# Recognizing a mixed surface on an IPExxxVDY family protein

Aromatic rings, amides, charged groups and exposed backbone lie side by side at this site on an IPExxxVDY family protein from Bacteroidota. A partner has to cover nonpolar surface while compensating the polar groups it separates from water. Here the candidate is a 65-residue minibinder.

Target sequence: MAKHVLNTSEDDFDFILIGLVCLENQYHIINAVNDALKINLCLSDFLPFNLKDGKLFKFSLYSFLDEELGIDYHLIPNTSNFDEPDPTENRTNDLFASVDVDESVKLIKELPKTDYFILLKGEDLHNYQFKIIDKLKTIPEMIQVQSIEAKELGSKRNLIF

Starting binder sequence: MKKFSDYEVTEKEFEEIIKELIKEYKVYKAQKQIPDKKDEEVYQISFKDKEGNQKSKFFIVKKEQ

Folding the sequences together gives this model.
Amino acid sequence: MAKHVLNTSEDDFDFILIGLVCLENQYHIINAVNDALKINLCLSDFLPFNLKDGKLFKFSLYSFLDEELGIDYHLIPNTSNFDEPDPTENRTNDLFASVDVDESVKLIKELPKTDYFILLKGEDLHNYQFKIIDKLKTIPEMIQVQSIEAKELGSKRNLIF
Amino acid sequence: MKKFSDYEVTEKEFEEIIKELIKEYKVYKAQKQIPDKKDEEVYQISFKDKEGNQKSKFFIVKKEQ
């Protein structure tokens, strides 16, 4: 019998978590983040989320690895509006039209006002953390940019991917 | 100065933008995204600048009503 003490360690939360409060469409915000940080966030995955009533929601994950600095950037909306990801990449196969779902769920329920999360993974992140936050604050529609202690969140396991 | 509204375009404007991007850069991927609104389509266009850096831009394309 496998008797693992923990499958999750404190190192699973060895990343910087930044919360964004902003009023703009997520694609406007991603363009703005890319411009402000000189990075290239692209859709990389969908994070599945199961509700108790059996509904499945997925959150778009945008990612970029800065190989020069060794910083792995991730951006995730806190609110989900769809339940069927498109796994195709450069093909328009829109047989289902736009998703028209009025229901939404929060990735991190403890932070209902936060619109997006940025995760930074890598070595020596403290050298870059405040500079990155300062650059994000230059985005005109950014209301709040806040460093968040992920370990303190009840929903923190949703940020492990 | 560029504003977020610069990324919202008509279908005709989107076609013109793509033509210009192809002339100036090496466009290597176009990926459809899930739109926030039913009357829109969203594309992420990926390209290399002349220094070879990989870049992308999201465009929100308004459908005719």

All structures and outcomes below are computational predictions, with no laboratory measurement behind them. Each variant edits the working design, meaning the best binder so far, and is compared with it.

## The strands facing the target helix

The first variant combines E41S and F58W. In the binder, E41 on strand 2 has no steady partner, while F58 on strand 3 lies against target Y27, I30, N31 and Y62 and makes a backbone hydrogen bond to N31. Predicted binding is greatly reduced, and no reliable bound arrangement emerges. The indole may be too large, although E41S could contribute.

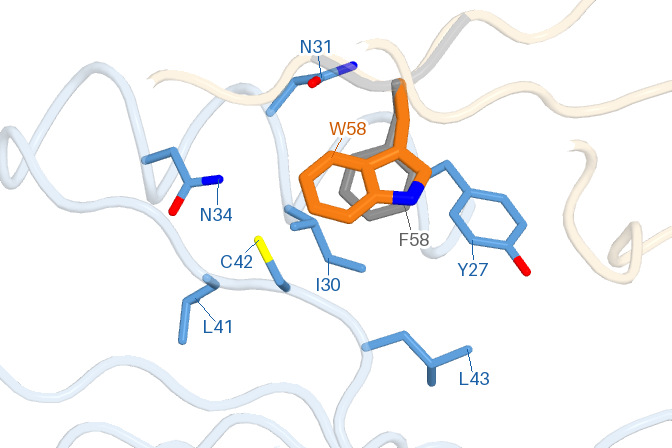
F58W near target Y27, I30 and N31, with the old side chain gray, the new one orange and target residues blue. The close-ups each come from a single predicted structure, whose polar contacts are dashed; the discussion ignores those that don't recur across predictions.

V42Y and K55E replace a strand 2 valine resting on target Y27 and a strand 3 lysine grazing target N40. The pair is predicted to destabilize the complex severely, leaving its geometry uncertain. Crowding of Y27 is plausible but cannot be separated from the charge reversal.

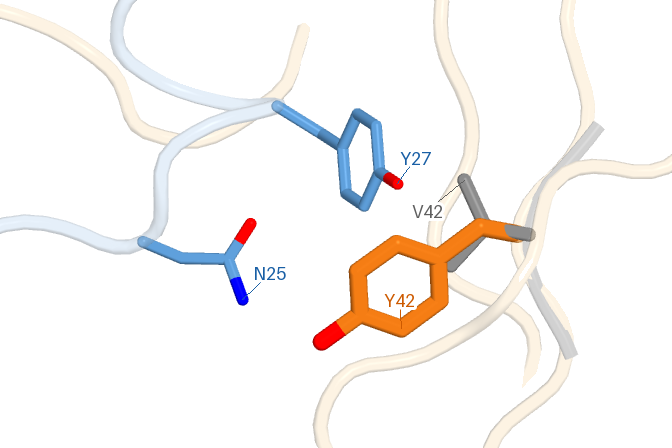
V42Y overlaid on the earlier pose, beside target N25 and Y27.

E41D and F58N revisit the binder's unengaged glutamate and the ring that meets target Y27, I30, N31 and Y62. Predicted binding is much weaker, with no dependable placement. A small amide probably covers this largely nonpolar patch poorly, though neither edit is tested alone.

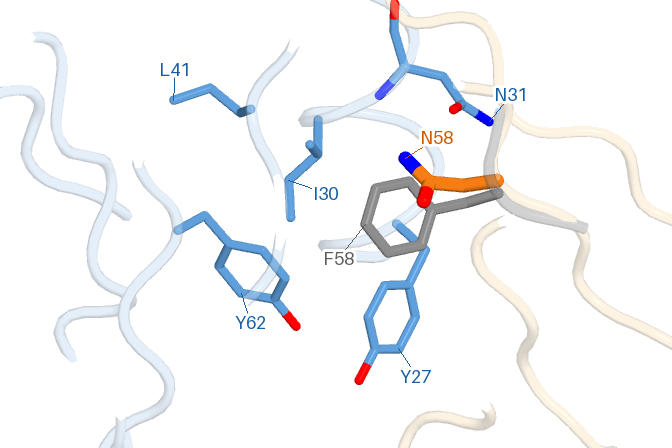
F58N overlaid on the earlier pose, among target Y27, I30, N31 and Y62.

## The amino-terminal loop

F4S changes a loop residue that lies against target E24, H28, A32 and E141. Predicted binding is reduced, and the new contacts cannot be assigned. Serine presumably lacks the surface to replace a ring spread over histidine, alanine and the carbon stems of the glutamates.

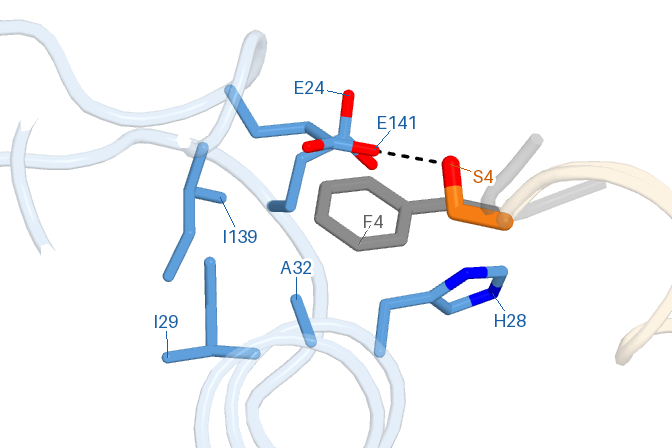
F4S with target E24, H28, A32 and E141.

Next come K2H, F4Q, Q31L and K38D together. Binder K2 has no lasting contact, F4 covers the patch around target H28, Q31 on strand 1 brushes target L43, and loop residue K38 forms a salt bridge with target D100. The set is predicted to weaken binding greatly and yields no trustworthy pose. Losing the ring and placing an acid near D100 are both possible causes.

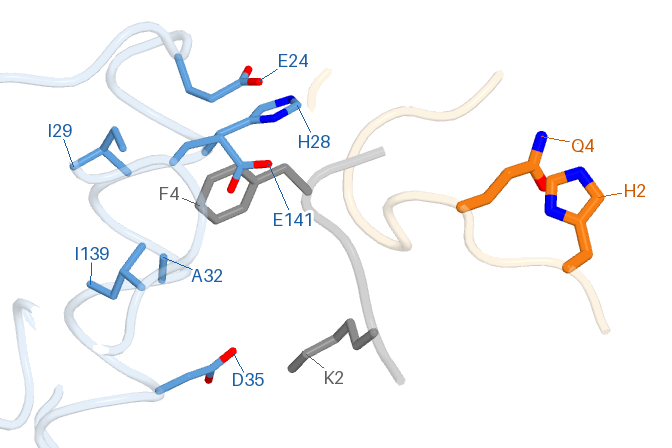
F4Q and K2H overlaid on the earlier pose, near target E24, H28, D35 and E141.

## Around target Y27 and N40

Q33L and K57R alter a loop glutamine, which touches target Y27 and hydrogen bonds to Y62, and a strand 3 lysine lying against target N31. Predicted binding is improved, and both edits enter the working design. Binder L33 keeps the Y27 contact without the hydrogen bond, while R57 only skims N31. Binder D36 now meets target N25 and hydrogen bonds to Q26, and binder Q44 loses its bond to the backbone of target L41. Leucine may suit the aromatic surface better, but the credit cannot be divided.

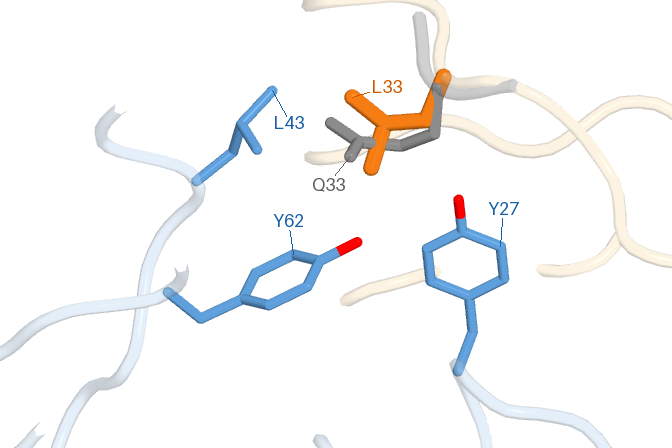
Q33L with target Y27, L43 and Y62.

The following variant carries I34P, K50E, K55R and F58I. Loop residue I34 touches target N81 and bonds through its backbone to Y27. Binder K50 has no steady partner, K55 grazes target N40, and F58 covers the patch around target I30. Predicted binding is stronger, so all four edits are carried forward.

Binder P34 retains the backbone bond and meets target F46, while I58 keeps its predecessor's contacts except target Y62. Binder Q31 and Q44 bond to the target backbone at L43 and L41, respectively, as D36 gives up its recent gains. Proline may stiffen the loop and isoleucine may fit more easily, but neither effect is isolated.

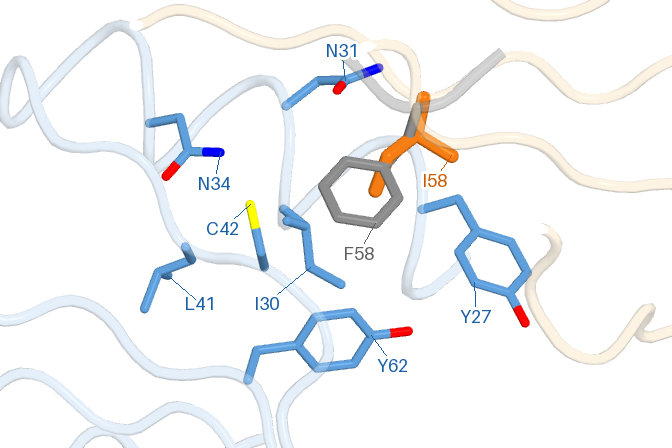
F58I with target Y27, I30, N31 and Y62.

Y7L and S56I replace a loop tyrosine lying on target H28 and a strand 3 serine hydrogen bonded to target N40. Together they are predicted to destabilize the complex markedly. L7 reaches target Y27 and H28, and I56 meets target N40 and C42, bonding to N40 through its backbone. Binder Q31 and Q44 lose their bonds to the target backbone. The added nonpolar contact apparently fails to repay the lost polar pairing.

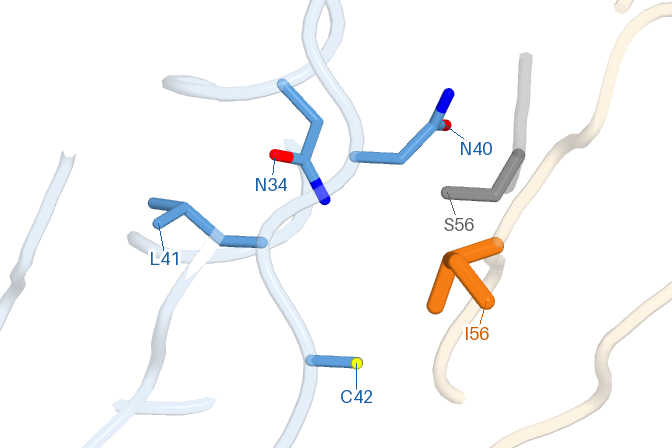
S56I with target N34, N40, L41 and C42.

On strand 3, R55Y and I60Y change an arginine that skims target N40 and an isoleucine resting on target Y27. Predicted binding is sharply reduced, and the binder finds no convincing position. A rigid ring at position 60 may crowd Y27, although R55Y could also be responsible.

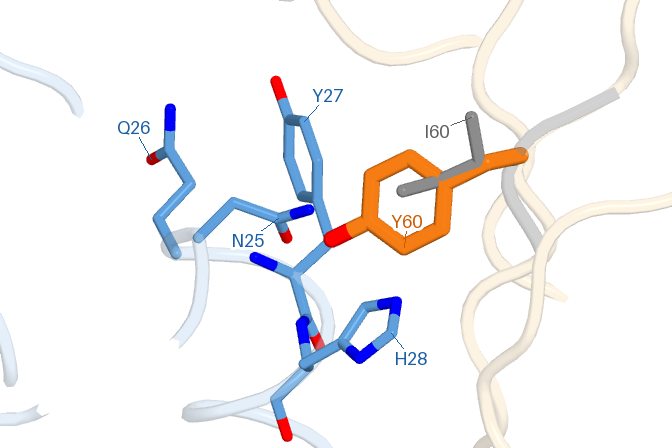
I60Y overlaid on the earlier pose, beside target Y27 and H28.

D36L acts alone on a loop aspartate in glancing contact with target N25, Q26 and Y27. It is predicted to strengthen binding and joins the working design. L36 settles against N25 and Y27, and binder F4 regains target H28 and E141, though binder Q31 loses its bond to target L43. Leucine probably helps by covering the tyrosine without the cost of partly burying an unpaired charge.

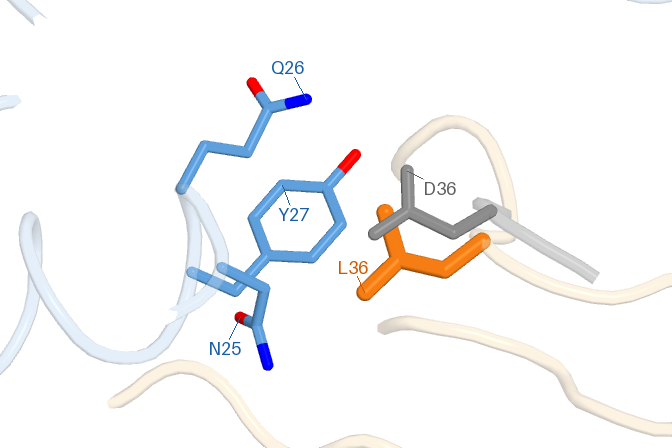
D36L with target N25, Q26 and Y27.

## Target D35 and the loop beside Y27

S46D and R57N change a strand 2 serine with no steady partner and an arginine that, in the working design, now lies on target N31 and forms a salt bridge with D35. Predicted binding is far weaker, with no reliable pose. Asparagine lacks the charge for that bridge, a likely cost, though the added aspartate may matter too.

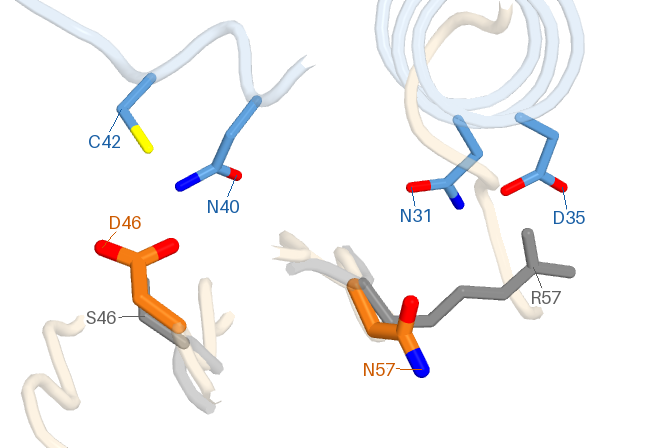
R57N and S46D overlaid on the earlier pose, near target N31, D35, N40 and C42.

P34E replaces the loop proline that touches target F46 and makes a backbone bond to Y27. Predicted binding is essentially unchanged, and the working design keeps proline. E34 preserves the backbone bond but leaves F46, and binder F4 leaves target E141. Neither lost contact seems indispensable.

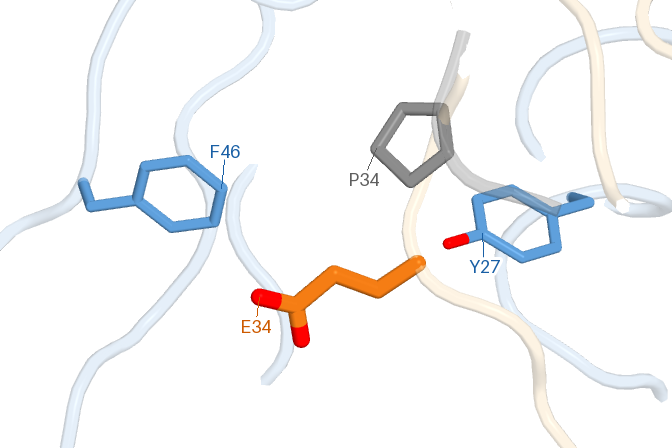
P34E with target Y27 and F46.

R57Q alters only the arginine that engages target N31 and D35. The edit is predicted to weaken binding greatly. Q57 scarcely reaches N31 and has no salt bridge, and a new hydrogen bond from binder Y28 to target N40 does not compensate. This suggests that arginine's charge and reach matter more than polarity alone.

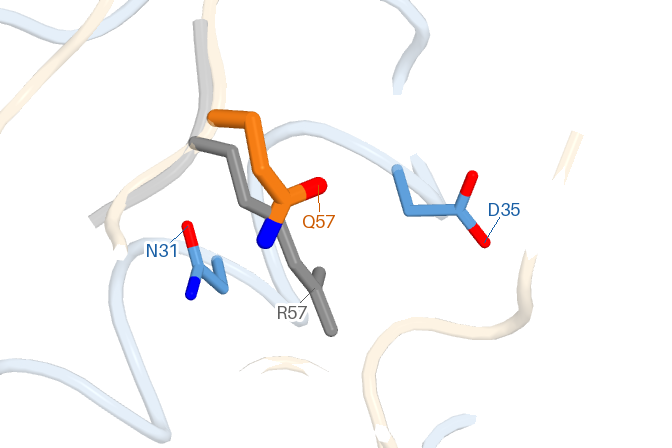
R57Q with target N31 and D35.

L36D and R57F exchange the leucine on target N25 and Y27 and the arginine paired with target D35. Predicted binding is reduced. Binder D36 makes only glancing contacts, F57 rests on target N31, and F4 leaves its patch. Binder K3 takes up a salt bridge with D35, which, along with the packing of F57, may explain why the loss is smaller than with R57Q.

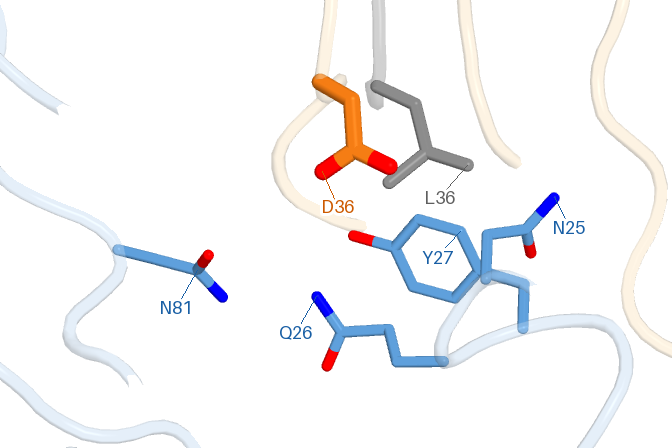
L36D with target N25, Q26, Y27 and N81.

P34V returns to the proline beside target Y27 and F46. Predicted binding is much weaker. V34 keeps the backbone bond but loses F46, the binder shifts, and its Y7 leaves target H28. Glutamate also loses F46 without penalty, and earlier designs carry the similarly branched isoleucine, so the local contacts offer no clear explanation. The shift itself may be the cost.

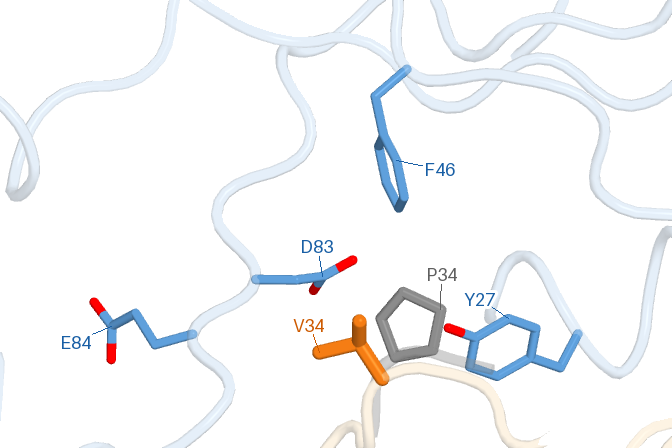
P34V with target Y27, F46, D83 and E84.

## The flanks of the binder's sheet

Q31R lengthens a strand 1 residue that only brushes target L43. It is predicted to destabilize the complex greatly. Yet R31 lies against L43 and hydrogen bonds to its backbone, so the contacts do not account for the result. One possible penalty is drawing a charged group out of water with no acid to receive it.

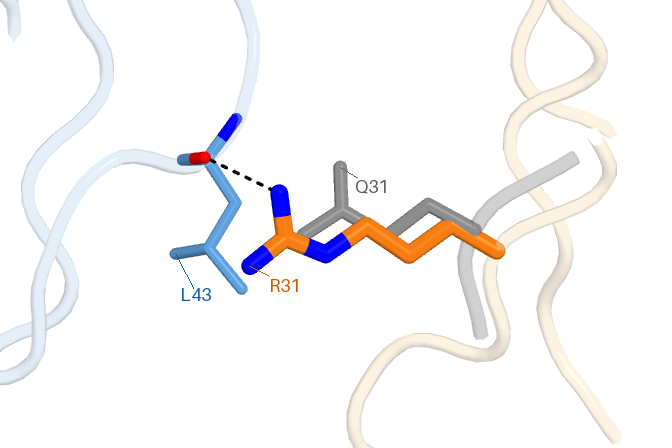
Q31R beside target L43.

S56I now appears alone, replacing a serine that bonds to target N40 through both backbone and side chain. Predicted binding is greatly reduced. I56 keeps the backbone bond and contacts target N40 and C42, but the hydroxyl bond is gone. Binder Q44 also releases target L41, and binder F4 leaves its patch. The small polar side chain probably permits a close fit that isoleucine disturbs.

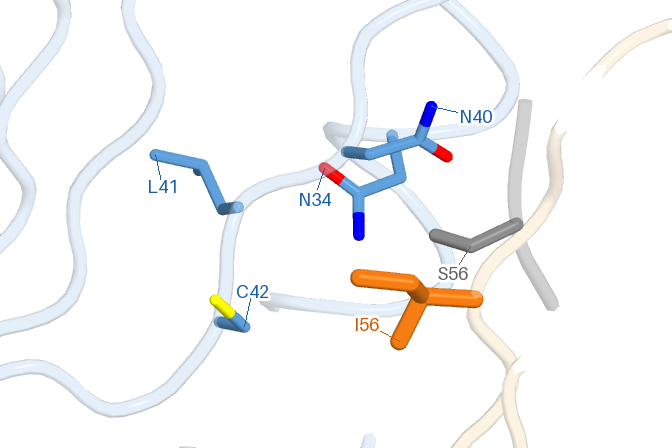
S56I alone, near target N40, L41 and C42.

R57E and I60W replace the arginine on target N31 and D35 and the isoleucine on target Y27. This combination is predicted to weaken binding severely. E57 sets a negative charge near D35, while W60 spreads across target Y27 and H28, and binder F4 and Y7 both lose H28. Repulsion and displacement of the amino-terminal loop are each plausible, and their shares are unknown.

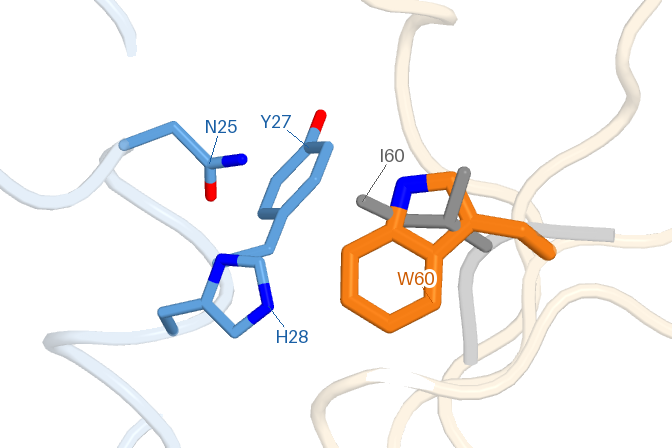
I60W with target N25, Y27 and H28.

## The interface as a whole

The best design carries Q33L, I34P, D36L, K50E, K55R, K57R and F58I. Its predicted binding is much stronger than that of the starting binder, and its interface is modelled with confidence.

Final binder sequence: MKKFSDYEVTEKEFEEIIKELIKEYKVYKAQKLPPLKKDEEVYQISFKDEEGNQRSRIFIVKKEQ

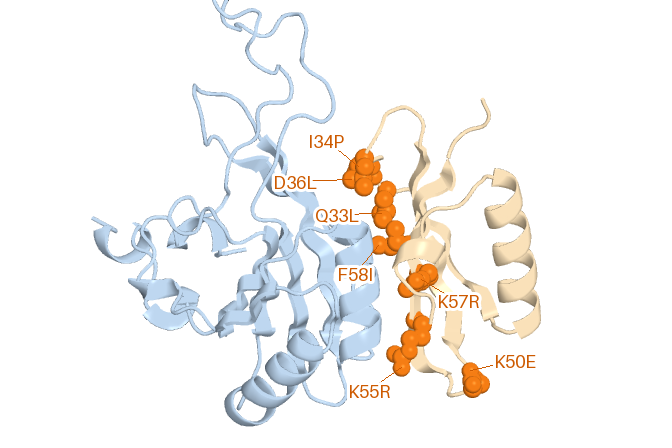
The final complex, with the target pale blue, the binder pale orange and side chains that differ from the start as orange spheres.

The predictions favor surrounding target Y27 with moderately sized nonpolar side chains, here binder L33, P34, L36, V42, I58 and I60. Of these, only L36 has a gain traced to a single edit, and position 34 accepts glutamate but not valine. Variants with larger aromatic residues at 42, 58 or 60 all fare poorly, though each carries a second edit. Rings appear better placed at binder positions 4 and 7, against target H28.

Around this center, the predictions favor specific polar partners: serine at binder position 56 for target N40, a long positive side chain at 57 for target D35, and retention of glutamine over arginine at 31. They argue against a neutral or acidic residue at 57, and against trading the hydroxyl at 56 for nonpolar bulk, even when the larger side chain touches more of the target.